User: The target is a CheW-like domain-containing protein from Chloroflexota: MPLDDRKAQHLLRLINRSYAGRQRSLVAVVLNAGCYSYRLIQGIIRPLHCLDPQVYDSSGQPPRPEADHLLIAPLGTDFSGVVYLADCTVASAGAVAAATKYELIEAVPVGLLPGGTHLRVPLRRLR

The starting binder is a nanobody: QVQLVETGGGLVQPGGSLRLSCTASGFRLGEFYTYWVRQAPGKGLEWLSGINRGYGFKSYARSVKGRFTISRDNAKNTLYLQMNSLQPDDTAVYFCVKADLNVEQDTPKDYWGQGTQVTVSS

Folding the sequences together gives this model.
């Protein structure tokens, strides 16, 4: 039997409350027809640890070998045209130039609800 | 000498499909962000889809998500755009673009192909 709508809404509210308390800002760097733009996004970013269950996709697949960080982002986060993420809180060229940057490997909905509860985004730190 | 050559355009009926190819020379596709842009008659440039270097994170404009699929064959050094469910509004010249991402500058140096015409007409 699938989860009913009341149970699904309750679980989503609990999950969103847990994430909201742990999220912070990063900057998505977007290239659109020859121009950079910068977009604030929210998420939980941390180093990957072996055997961490949150880094596996819903089919049980492990993260790709070159991933060294994980971003957990809200389902509505827009990664269109994003070439990298910058670990800074100001959406500007100067802040991005000085920040640690990450290449996105994938962005996959995961979680127990249909359509998932969050995005799992394995990252590779750029040197 | 960096060069990008698009092929695969043509005339197709509404609802039809085409696969565009972009063959690159002078650089390896897997080392750079590459993307597709189109320009409809009398209109500006519209970014459609890009694929990042390395593992190739893919992203799509809302107008084509679900209908178009970007892919890359590193052995053939060729970028593809599979276009399904084509409509008359998809009529445009389609360009393949290589971005030379310099994180210290706001304006990357882009290299463009010559373009290939796609016409969707009943």

Where do they meet?

Advisor: The nanobody's CDR1 and CDR3 cover a largely hydrophobic patch around target L31, Y36 and V83. CDR2 lies along the target loop at F79 to G81 and reaches the acidic E66 and E103. Numbering is sequential along each chain, with no antibody scheme. All structures and binding effects here are computed, not measured.

User: Suppose the binder takes Y33->W, Y55->W, S59->M and D106->F. What happens to binding?

Advisor: It probably weakens greatly, and no reliable complex emerges. In the parent, meaning the best design so far, Y33 rests on target L31 and V83, Y55 hydrogen-bonds to target E66, and S59 to the target's G81 backbone. Bulkier residues may crowd these sites, but no single change can be blamed.

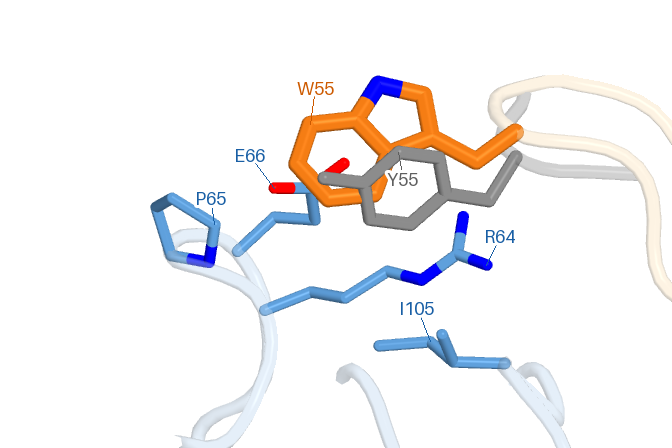
Y55->W overlaid on the parent's pose, old side chain gray and new orange, with target R64, E66 and I105 in blue. Each close-up shows one of several predicted models, with close polar atoms joined by dashes; only those that persist from model to model count as bonds in the text.

User: True or false: with Y33->V, L101->R, P108->S and D110->L, the candidate binds less well than the parent.

Advisor: True, far less well in the prediction, with no dependable pose. The parent's Y33, L101 and P108 together cover target L31, Y36 and V83. Shrinking that cover while adding a charge plausibly spoils the hydrophobic fit.

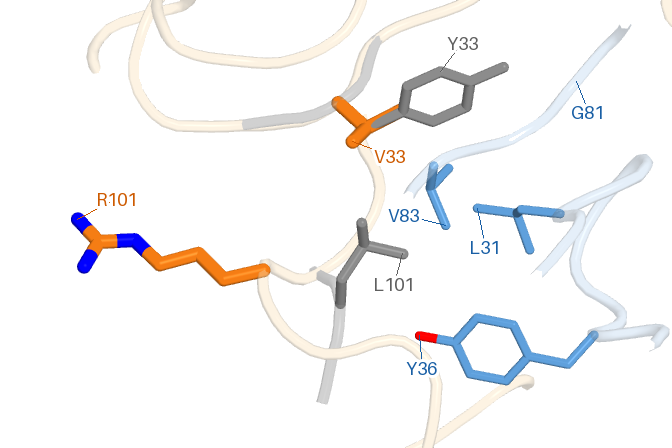
L101->R and Y33->V overlaid on the parent's pose, near target L31, Y36 and V83.

User: Does the L101->I candidate lose affinity?

Advisor: No, predicted affinity is about the same, and the parent stays. This CDR3 residue keeps target Y36 and V83 and adds L31 and Y84, so more contacts need not mean a better design.

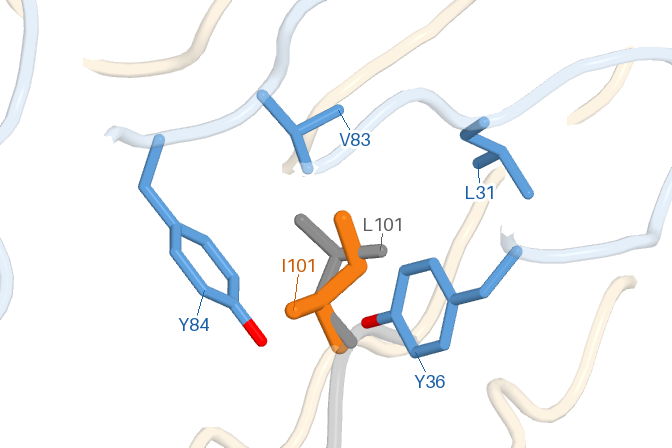
L101->I among target L31, Y36, V83 and Y84.

User: Does G54->R weaken or strengthen the grip?

Advisor: It strengthens the predicted grip and is carried forward. Neither residue at this CDR2 position touches the target consistently, so the effect may be indirect. Nearby, binder N52 moves its hydrogen bond from the backbone of target V83 to that of L104, and binder Y55 gains contact with target E103.

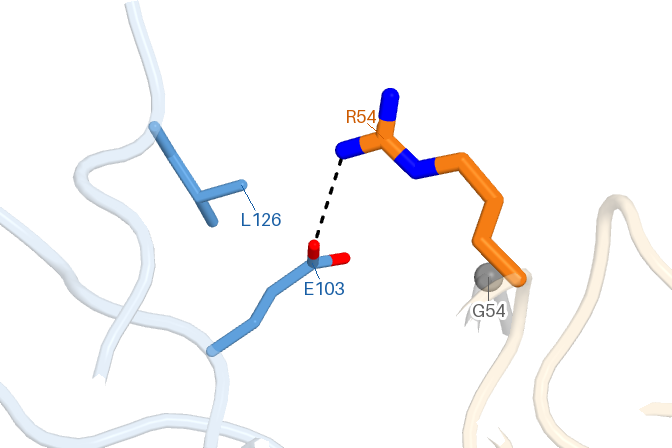
G54->R with target E103 and L126.

User: Does P108->M make the binder stick better?

Advisor: No, modelled binding gets worse. Methionine in this CDR3 position keeps target L31 but trades Y36 for G34, and the contacts just gained by binder N52 and Y55 disappear. A long side chain may fit poorly here.

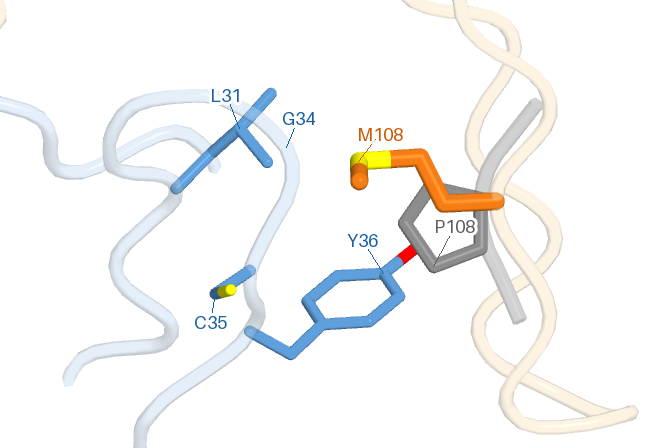
P108->M beside target L31, G34 and Y36.

User: Suppose R53->N is introduced. What happens?

Advisor: Binding probably weakens. In CDR2, R53 forms a salt bridge with target E103. The shorter, neutral asparagine instead hydrogen-bonds to the target's L104 backbone, while binder N52 loses its bond there. That seems a poor substitute for the charge pair.

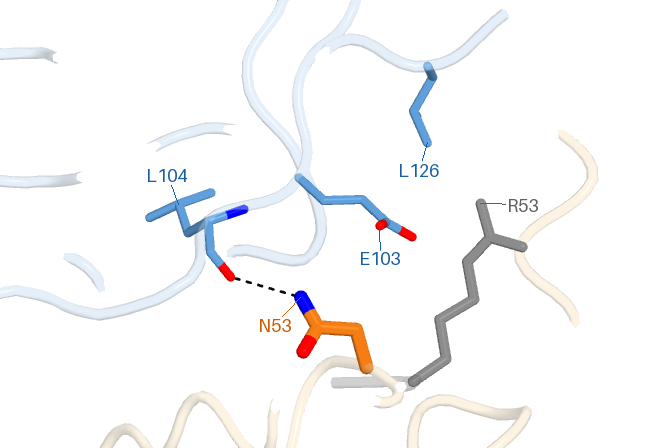
R53->N near target E103 and L104.

User: True or false: Y35->F, R53->Q, Y55->T and S59->D together leave binding weaker than the parent's.

Advisor: True, it is predicted to be much weaker, with no trustworthy pose. The changes remove the hydroxyl that bonds to target G34, the charge paired with target E103 and the ring lying on target I105, and put an acid near target G81. Any could contribute.

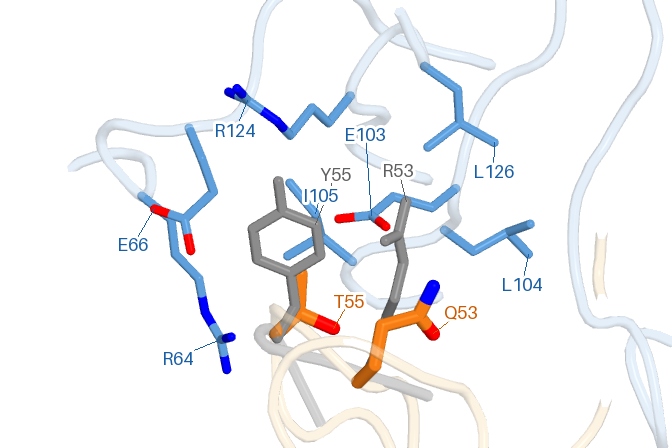
Y55->T and R53->Q with target E66, E103, I105 and R124.

User: Does the R53->I candidate lose affinity?

Advisor: Yes, the predicted loss is large, and the binder cannot be placed with confidence. Isoleucine offers neither arginine's salt bridge to target E103 nor asparagine's side-chain hydrogen bond, which may explain the steeper fall.

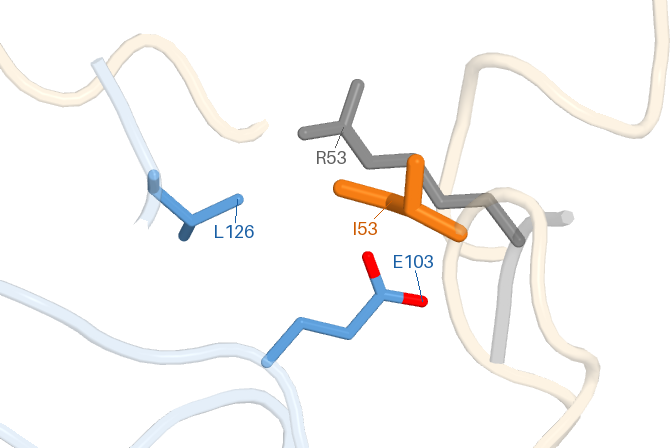
R53->I near target E103 and L126.

User: Does S59->D alone weaken or strengthen the grip?

Advisor: It weakens the computed grip sharply, leaving no convincing pose. The small CDR2 serine tucks against target S80 and bonds to the G81 backbone. Aspartate is larger, charged and lacks a hydroxyl donor, so it probably suits this close approach badly. It could by itself account for the earlier combination that includes it.

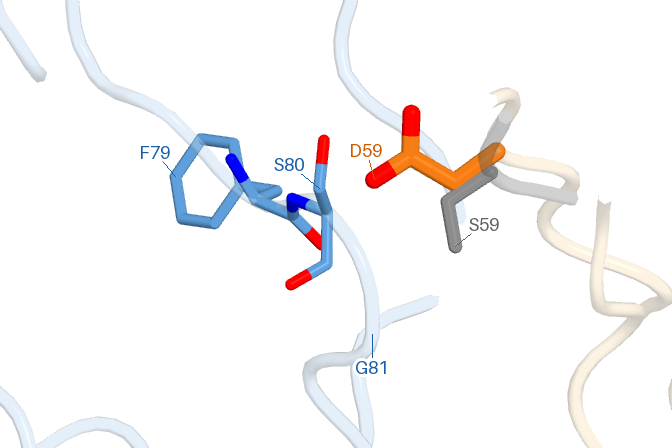
S59->D against target F79, S80 and G81.

User: Does D110->E make the binder stick better?

Advisor: Yes, predicted binding improves, and this becomes the parent. Both acids hydrogen-bond from CDR3 to the target's G34 backbone, but the backbone of binder N102 now also bonds to target Y36. The extra methylene may let the loop settle more comfortably.

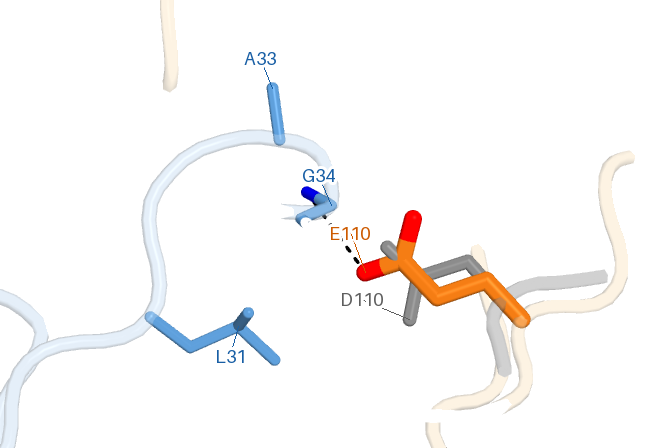
D110->E beside target L31, A33 and G34.

User: Suppose CDR3 takes L101->I, N102->D, D106->H and P108->A. What happens?

Advisor: Binding likely improves, and all four are carried forward. Where D106 only grazes the target, H106 lies against target Y36, Y38 and A93 and hydrogen-bonds to Y38 and Y84. Binder I101 meets target L31 and V83, binder A108 keeps target L31 and Y36, and position 102 loses its backbone bond. Elsewhere, binder Y35 and N52 now bond to the backbones of target A33 and V82, respectively. A polar ring among tyrosines is an appealing explanation, but histidine's share is not isolated.

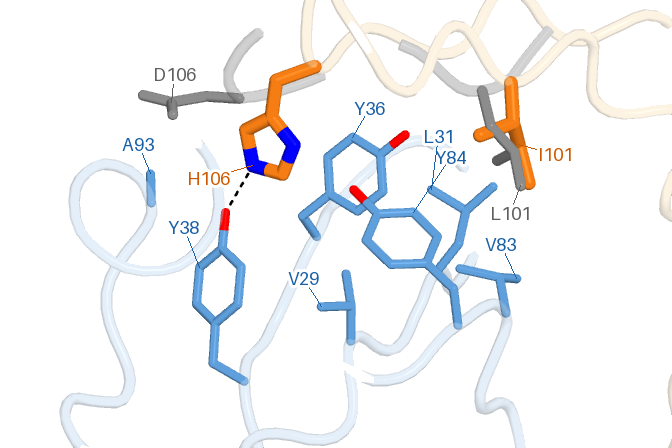
L101->I and D106->H with target L31, Y36, Y38, V83, Y84 and A93.

User: True or false: with Y35->G, the candidate no longer matches the parent.

Advisor: True, it is expected to bind less well. Glycine in this CDR1 position loses the bond to the target's A33 backbone. Binder framework residues W47 and W112 also lose target N32 and A33, although binder L45 picks up A33. The tyrosine may help organize this corner.

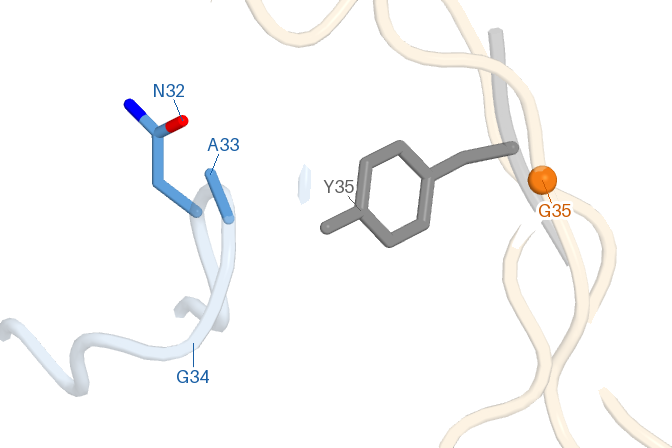
Y35->G beside target N32, A33 and G34.

User: Does the N52->F candidate lose affinity?

Advisor: Yes, modelled affinity drops. Phenylalanine touches target V83 and E103 but gives up the hydrogen bond to the V82 backbone. Exposed backbone seems better served by a small polar partner.

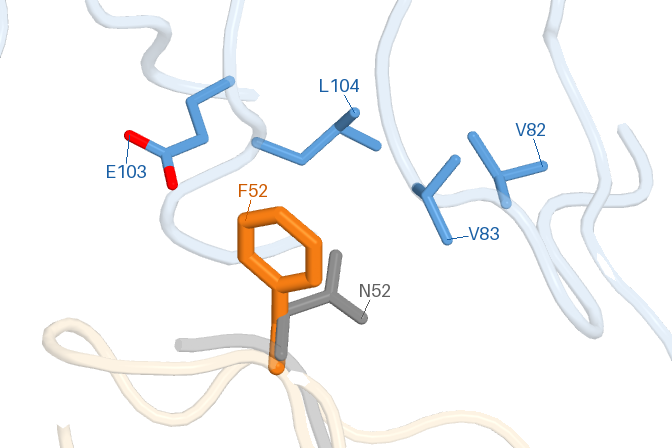
N52->F near target V82, V83 and E103.

User: Do G30->S, N52->G, H106->D and A108->V weaken or strengthen the grip?

Advisor: They are predicted to weaken it. Binder G52 loses the bond to target V82, and binder D106 leaves the target's tyrosines, touching only A97. Binder V108 adds target G34, while position 30 still makes no lasting contact. The lost hydrogen bonds are plausible causes, though the effects cannot be separated.

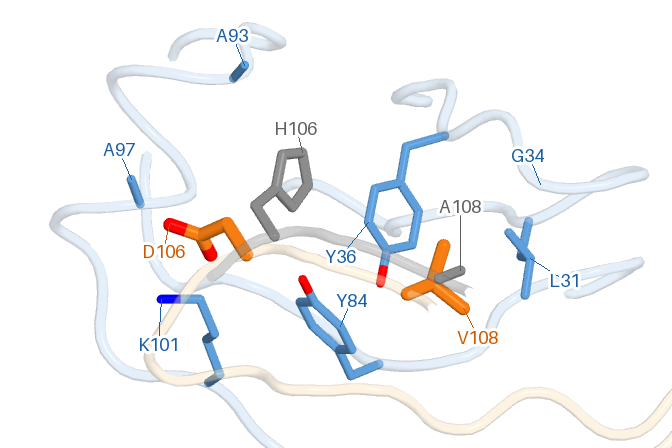
H106->D and A108->V with target L31, G34, Y36, Y84 and A97.

User: Do Y35->E, Y55->H, A108->S and E110->D make the binder stick better?

Advisor: No, computed binding is far worse. Binder E35 and D110 keep their bonds to the target backbone, but H55, despite bonding to target E66, loses target E103 and R124. Binder S108 merely brushes target L31 and Y36, and binder R53 and R54 now sit near the like-charged target R124. Thinner packing and repulsion may add up.

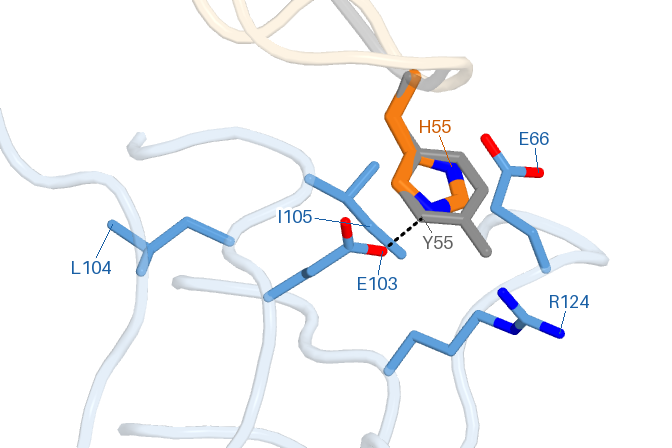
Y55->H among target E66, E103, I105 and R124.

User: Suppose Y55->L, A99->M, A108->Y and E110->I are introduced. What happens?

Advisor: Binding probably falls steeply, and the pose becomes uncertain. The binder loses the ring spanning target E66, E103, I105 and R124, and the acid bonded to target G34. Replacing two alanines near target L31 with large residues may also overcrowd CDR3.

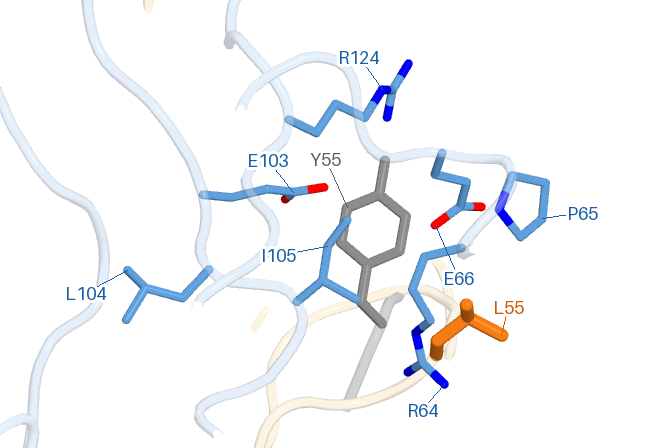
Y55->L with target E66, E103, I105 and R124.

User: Which design comes out best, and what does this target want?

Advisor: The best carries G54->R, L101->I, N102->D, D106->H, P108->A and D110->E: QVQLVETGGGLVQPGGSLRLSCTASGFRLGEFYTYWVRQAPGKGLEWLSGINRRYGFKSYARSVKGRFTISRDNAKNTLYLQMNSLQPDDTAVYFCVKADIDVEQHTAKEYWGQGTQVTVSS

It is predicted to bind far better than the start, with a confidently modelled interface.

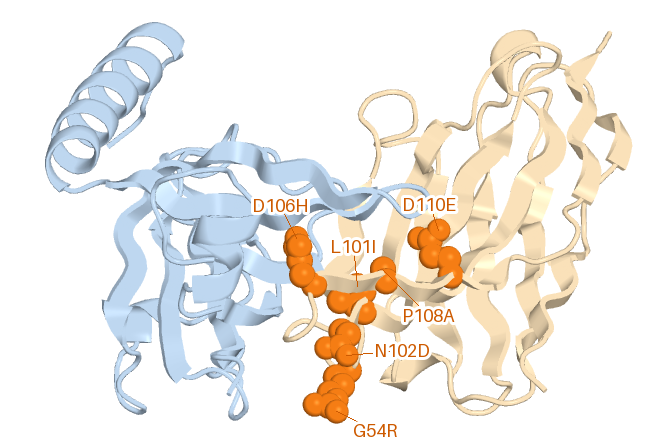
The final complex, target pale blue and binder pale orange, with changed side chains as orange spheres.

In CDR2, the predictions favor a positive R53 facing target E103, and small hydrogen-bonding residues, N52 and S59, against the target backbone. Single changes support each of these, and R54 also helps, apparently indirectly. The aromatic Y55 and F57 cover the area around target I105, though Y55 changes only in combinations and F57 is untested.

In CDR1, they favor Y35 reaching the target's A33 backbone. In CDR3, they favor leucine or isoleucine at 101 on target V83, and glutamate over aspartate at 110 beside target G34. H106 among the target's tyrosines and a compact A108 over target L31 are favored as part of a group.

The changes to avoid are asparagine or especially isoleucine at binder position 53, aspartate at 59, phenylalanine at 52, glycine at 35 and a long side chain such as methionine at 108.